# Design review: a nanobody against a Planctomycetaceae FeoA-like protein

The target was a ferrous iron transporter FeoA-like domain-containing protein from a Planctomycetaceae bacterium, possibly one domain of it: MPVSDQLKPEDNIMPAPLSTFRSGQVVCESLTGEGPEVVRLKRMGICSGRRIDVIQTGDPMILGVVGTRLGISRKLASRVLVSLAETTATDPPPQ

The starting nanobody (VHH) was: QLQLVESGGGLVQPGGSLRLSCEASGFTNDKDPAAWYRQAPGKQRELVAFIDEGGDKVYADSVKGRFTISRDNAKNTVYLQMNSLRPEDTAIYYCAKFVLRPGGSTQVYWGKGTPVTVSS

A model of the two together, with the target as the first chain:
């Protein structure tokens, strides 16, 4: 885990709604809310620790999960809190 | 340049209300998604409320029914109405905006935070 002396815009995206990502690999940290939508997310394989590829943003968003492509609404995606799967090395935060 | 400034925090008794404001300057898209996060001492920063480009809202379970996020696009301001406050709501509250850059990456901009203390 990086040790930061201050937060920067791209330094380390804290868990944020999946719907705010347009591309790249993220990891599901948690699901927010209760009820059938959360159950549906889990049935689709979206759970804590799951790696998710954001293939296409939009409504629906197109994701890769466990080698399968699936579309989910942006509203449903906003219930999925994610962090970047690759946190360093390739392109440190610009600024 | 790009700046988010929170205000409205303070000391309040349990059961009280506060309205937080987050004024954005320098941002060109007034519909960028926005959120409020909070961080209590010794804890990780957690999402409290989120509003997307279309106005759909998401809340943490712990605040649902008590907090309301809203946005005034003409003023580039995001609000968090906090009702029925509890001691466990004590935290520094941070505004965030999510800006899509031309290369497809998302930039997250943060304010410096506004402290909220809920105490008898």

The site combined a target loop, M14 to R22, with a basic helix bearing R74, K75, S78 and R79. The binder's CDR3 lay against the loop and its CDR2 against the helix, while its framework reached target M14, P15, G33 and L81.

Numbering is sequential along each chain and follows no antibody scheme. All structures and effects on binding were computed, reflecting a model's assessment of the interface rather than measurement.

## 1. Q107→Y

Binder Q107, in CDR3, had no stable contact with the target. With tyrosine there, predicted affinity was essentially unchanged, and the starting design remained the baseline. The ring met target P9 and binder Y109 reached target L7, but binder E53 lost its salt bridge to target R74, perhaps offsetting them.

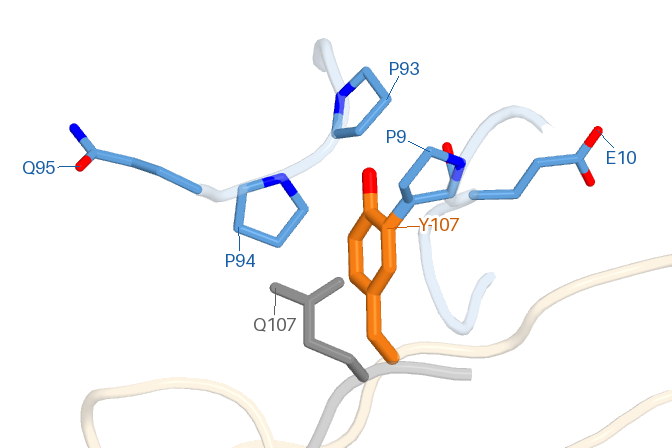
Q107→Y near target P9 and E10, with the old side chain gray, the new one orange and target residues blue. The close-ups each come from a single predicted structure, whose polar contacts are dashed; a bond that most other predictions lack is treated as absent in the text.

## 2. E53→Q, F98→L

In CDR2, E53 paired with target R74, while F98 in CDR3 rested on target A16 and T20. Replacing both gave a predicted loss. The binder could not be placed reliably, leaving the cause unclear.

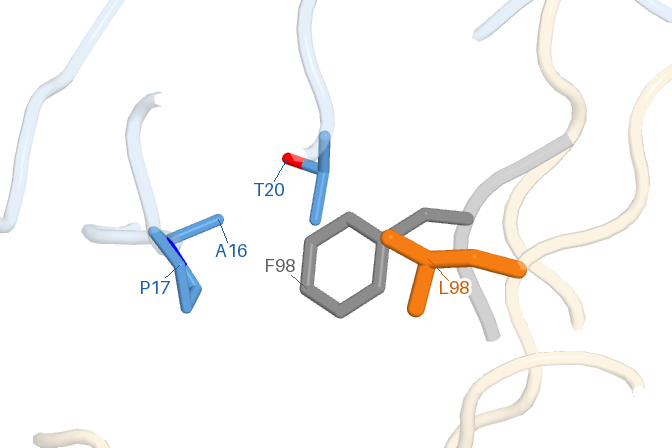
F98→L beside target A16, P17 and T20.

## 3. E53→Q

This variant only neutralized the glutamate facing target R74. Predicted affinity stayed about level, and the change was not kept. Q53 held no lasting contact, so the salt bridge appeared dispensable, pointing to F98→L as the likelier cause of the previous loss.

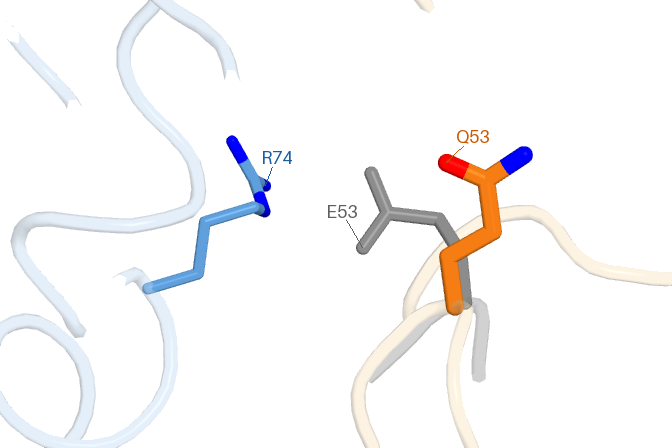
E53→Q beside target R74.

## 4. F50→M, F98→Y

The CDR2 ring of F50 covered target P17, T20 and S78, and binder F98 covered target A16 and T20. Predicted affinity was much lower. No dependable pose emerged. A flexible methionine or an added hydroxyl might disturb the fit around target T20, but their effects were not separated.

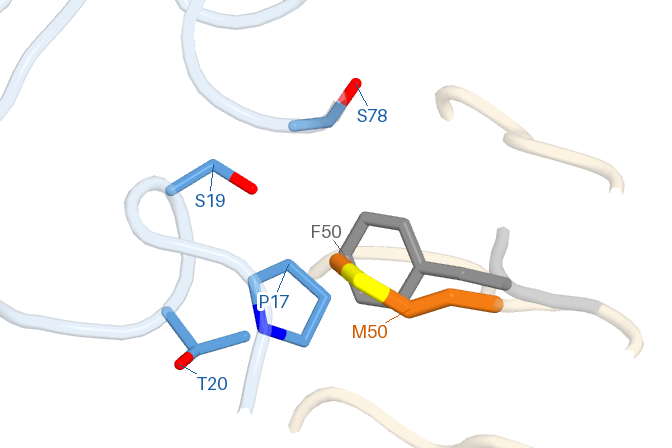
F50→M among target P17, S19, T20 and S78.

## 5. L100→P

L100, in CDR3, leaned on target R22. Proline brought a predicted gain and entered the baseline. It touched the same arginine, so contacts did not explain the result; its constrained backbone may have steadied the loop.

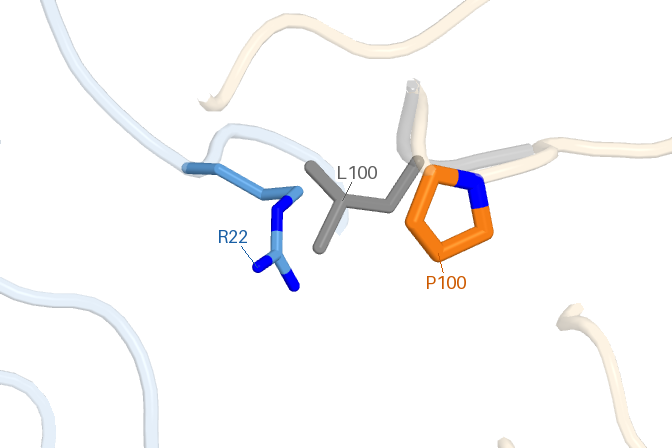
L100→P next to target R22.

## 6. D52→S, V58→T, Y109→R

In CDR2, D52 grazed target S78 and V58 sat against target T32 and S78; in CDR3, Y109 met target S4. The combination lowered predicted affinity. S52 and R109 had no persistent partners, and the more polar T58 only brushed valine's former neighbors, suggesting that packing had thinned.

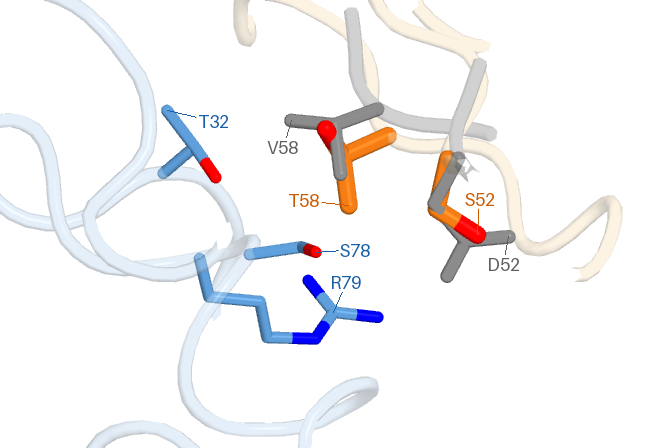
V58→T and D52→S near target T32, S78 and R79.

## 7. F98→H

Histidine replaced the phenyl ring lying on target A16 and T20. The result was a predicted loss. H98 only skimmed target A16, and the binder shifted, giving up CDR2 contacts with target T32, K75 and S78 while its V58 found target P17. A smaller, polar ring probably supported this patch less well.

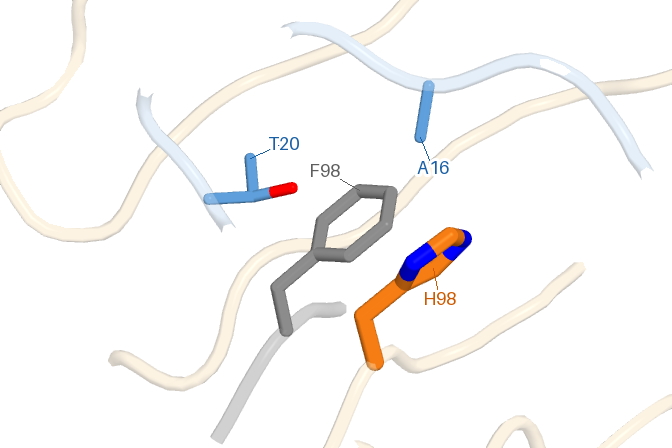
F98→H beside target A16 and T20.

## 8. Y59→R, F98→V, Y109→L

Binder Y59 lightly touched target T32, F98 lay on target A16 and T20, and Y109 met target S4. A large predicted loss followed, with no trustworthy pose. Removing the ring at 98 was a plausible cause, though the other changes may have contributed.

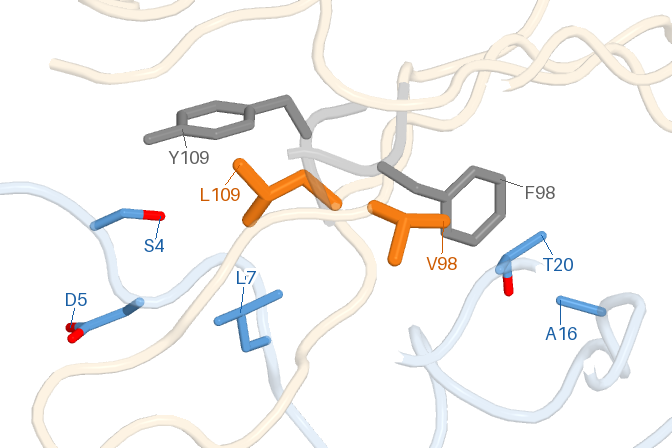
F98→V and Y109→L with target S4, L7, A16 and T20.

## 9. T106→I

T106, in CDR3, hydrogen-bonded to the backbone of target T20. Predicted affinity was lower with isoleucine. It reached target F21, but the pose moved and CDR2 lost contacts with target T32, K75 and S78. Accommodating the bulkier side chain may have cost packing elsewhere.

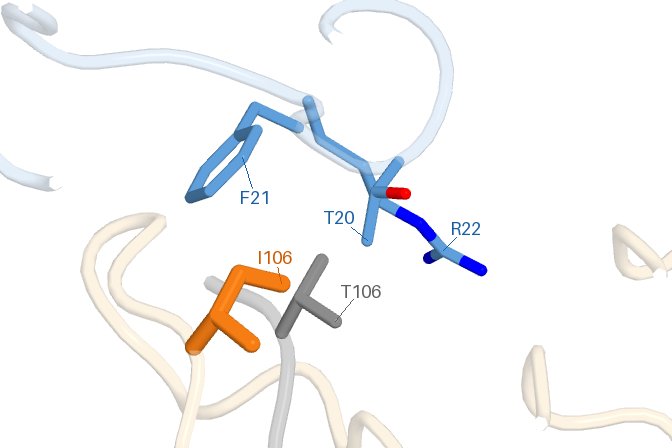
T106→I along target T20, F21 and R22.

## 10. E53→D, S105→Y, T106→P

Binder E53 paired with target R74, S105 grazed target R22, and T106 bonded to the target T20 backbone. Predicted affinity was higher, and all three changes joined P100 in the baseline.

D53 kept the salt bridge, Y105 lay across target F21 and L84, and P106 fitted against target T20 and F21. Elsewhere, binder P33, V58 and D61 picked up target T20, R79 and E34, respectively. Covering hydrophobic surface probably outweighed the lost threonine hydrogen bond, although no single change could be credited.

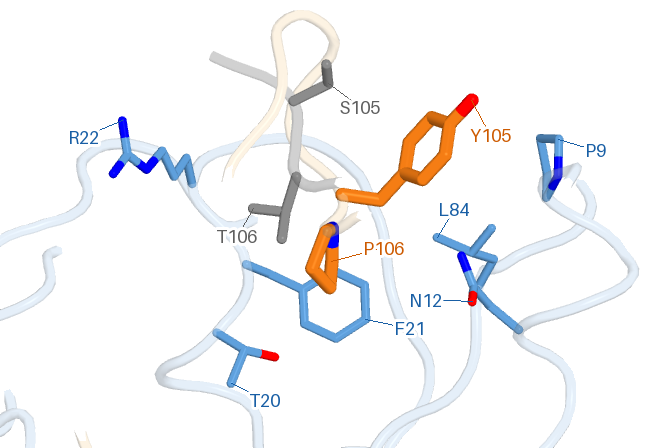
T106→P and S105→Y near target T20, F21, R22 and L84.

## 11. D52→L, Y105→F, P106→D

Binder D52 had no regular partner, while Y105 covered target F21 and L84 and P106 covered target T20 and F21. This set produced a predicted loss. L52 reached target R74, F105 preserved the ring contacts, and D106 exchanged target F21 for a salt bridge to target R22. That bridge may not have repaid the loss of proline's packing and rigidity.

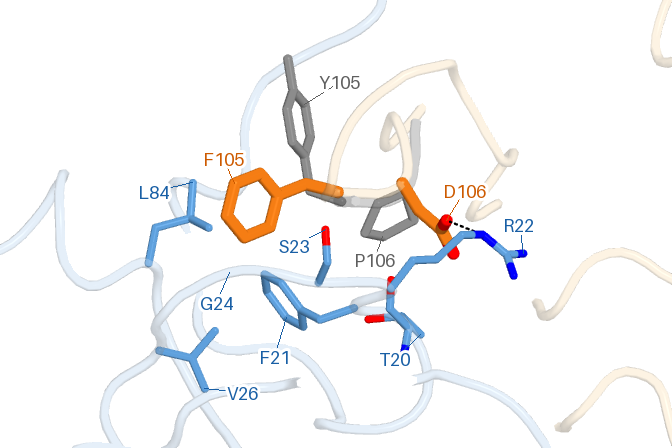
Y105→F and P106→D with target T20, F21, R22 and L84.

## 12. V58→A, Y59→F, V108→T

Binder V58 nestled among target T32, S78 and R79, Y59 brushed target T32, and V108 had no settled contact. Predicted affinity came out lower. F59 and T108 behaved like their predecessors, whereas A58 lost target R79 and scarcely reached the others, making the shortened side chain the likeliest cause.

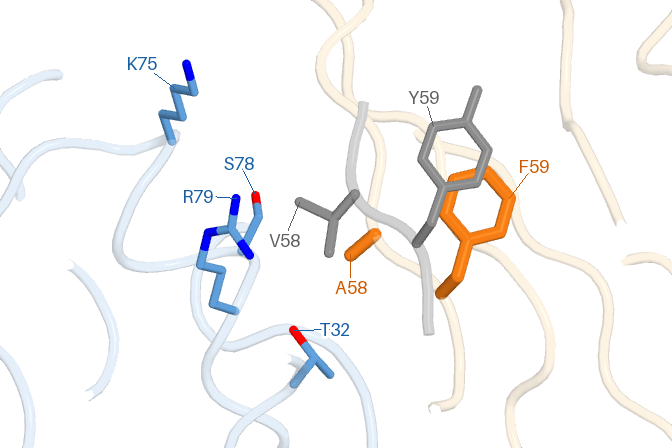
V58→A and Y59→F near target T32, S78 and R79.

## 13. G54→R, V58→E

In CDR2, G54 made no consistent contact, and V58 lay against target T32, S78 and R79. The pair gave a predicted gain, and both were carried forward.

E58 formed salt bridges with target K75 and R79 while staying against target S78. R54 paired with target D59, though it also lay against the like-charged target R74, which binder D52 now bridged. Better charge matching around the basic helix probably helped, but neither change was tested alone.

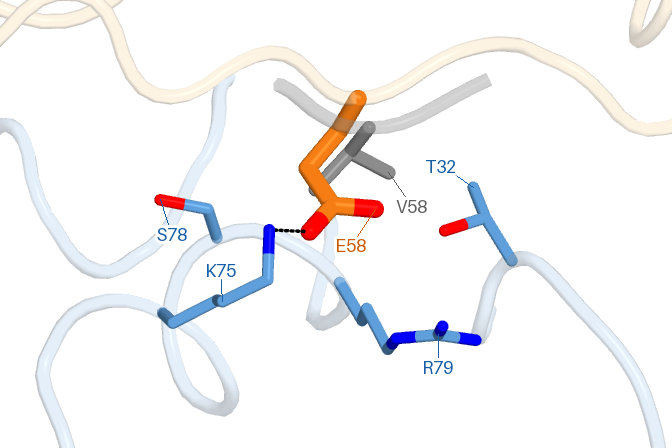
V58→E among target T32, K75, S78 and R79.

## 14. F98→L, G104→Y

Binder F98 covered target A16 and T20, and G104 made backbone-to-backbone hydrogen bonds with target R22 and S23. Predicted affinity fell. L98 lost target A16, and Y104 kept a backbone bond only to target S23. Either reduced packing or the loss of glycine's backbone freedom could have been responsible.

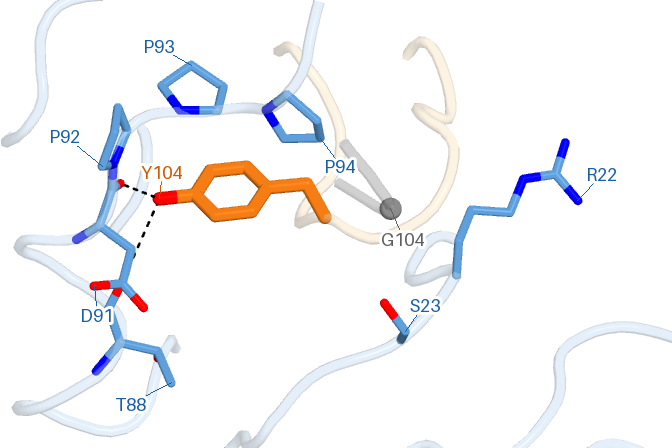
G104→Y beside target R22 and S23.

## 15. G103→R, Q107→D

These CDR3 residues were peripheral, with G103 just reaching target S23 and Q107 just reaching target Q6. The variant showed a predicted loss. R103 remained marginal and D107 lost its contact, differences too small to explain the result.

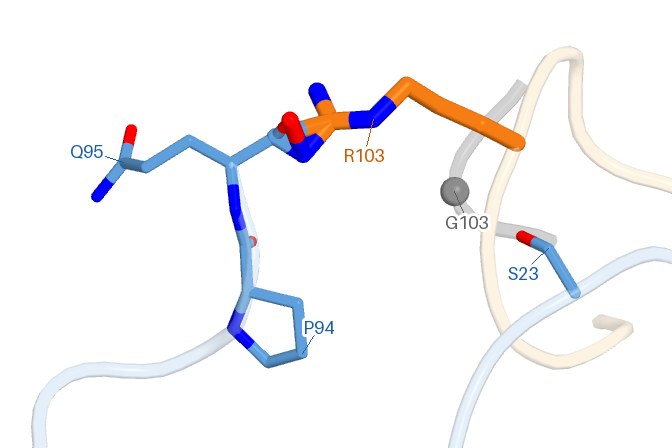
G103→R near target S23, P94 and Q95.

## 16. G103→S, G104→V, Y105→P

Binder G103 skimmed target S23, G104 bonded to the backbone of target R22 and S23, and Y105 covered target F21, G24 and L84. Rewriting this stretch lowered predicted affinity. S103 stayed peripheral, V104 lost the hydrogen bonds, and P105 no longer reached target G24. The more restricted backbone probably followed the target loop less closely.

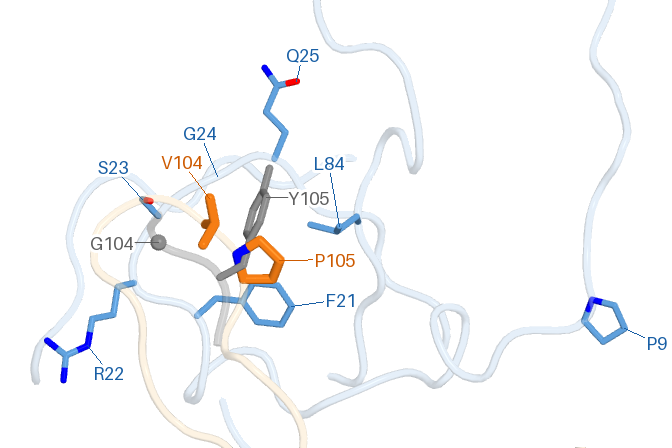
Y105→P and G104→V along target F21, R22, S23, G24 and L84.

## 17. F50→W

Binder F50 spanned target P17, T20 and S78. Enlarging it caused a large predicted loss. W50 still met target P17 and T20 and hydrogen-bonded to target S78, but packing was lost between binder D61 and target G33, and between binder Y105 and target G24. The larger ring may have crowded the interface, though these contacts hardly accounted for the size of the effect.

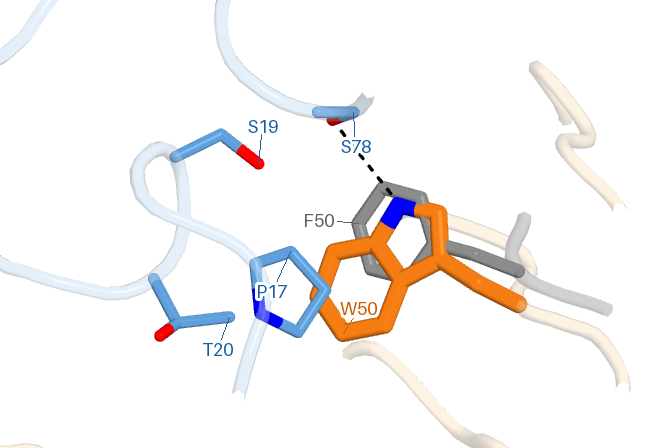
F50→W among target P17, S19, T20 and S78.

## 18. P100→I, Q107→D

Binder P100 rested on target R22, and Q107 grazed target Q6. Predicted affinity was lower after the exchange. I100 touched target T20 as well as R22, while D107 had no stable partner. Losing proline's constraint may have mattered, but Q107→D also featured in the loss in variant 15.

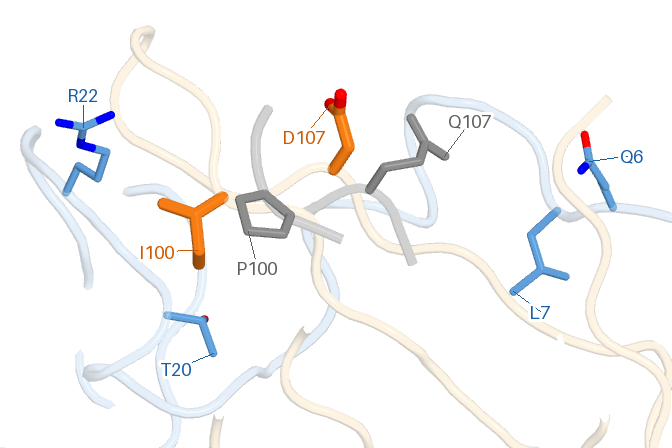
P100→I and Q107→D with target Q6, L7, T20 and R22.

## 19. F50→L, Y105→F

Binder F50 sat on target P17, T20 and S78, and Y105 on target F21, G24 and L84. Predicted affinity was far lower, and the pose was unresolved. Because F105 had preserved the ring contacts in variant 11, suspicion fell mainly on the smaller, nonaromatic L50.

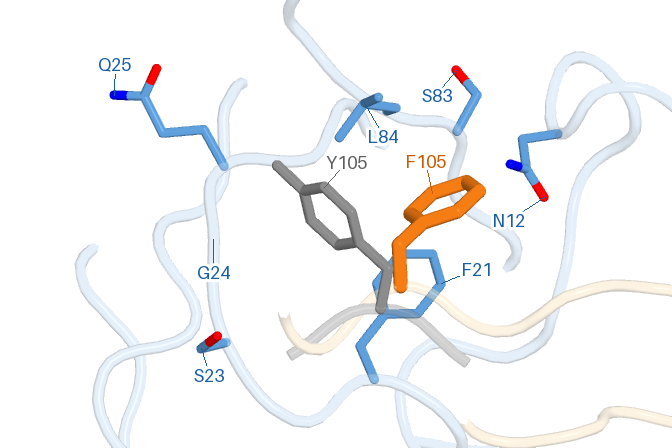
Y105→F near target F21, G24 and L84.

## The resulting design

The best design was variant 13, carrying E53→D, G54→R, V58→E, L100→P, S105→Y and T106→P. Its predicted affinity was far higher than that of the starting nanobody, and its interface was modelled with moderate confidence.

Its sequence was: QLQLVESGGGLVQPGGSLRLSCEASGFTNDKDPAAWYRQAPGKQRELVAFIDDRGDKEYADSVKGRFTISRDNAKNTVYLQMNSLRPEDTAIYYCAKFVPRPGGYPQVYWGKGTPVTVSS

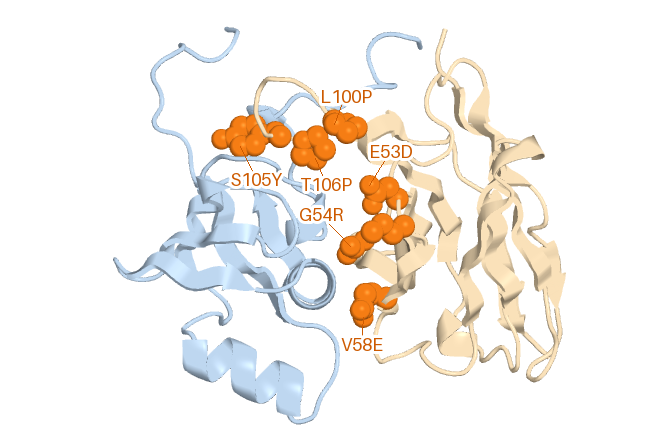
The final complex, with the target pale blue, the binder pale orange and side chains that differ from the start as orange spheres.

## What this target wants

The predictions favored phenylalanine at binder positions 50 and 98, flanking target T20. Every variant that replaced either had lower predicted affinity, including the single changes F50→W and F98→H.

Around the target's basic helix, they favored matched charges: binder E58 toward target K75 and R79, together with R54 toward target D59. Binder D52 and D53 both met target R74, although the charge at 53 was dispensable in the starting design.

In CDR3, they favored prolines at 100 and 106, glycine at 104 for backbone pairing, and tyrosine at 105 over target F21 and L84. The binder's framework contacts, through Y37, R45, L47, D61 and W110, were never varied.

The predictions argued against isoleucine at 106 and, on the weaker evidence of combined changes, against alanine or threonine at 58, aspartate at 106 or 107, and bulky residues at 104.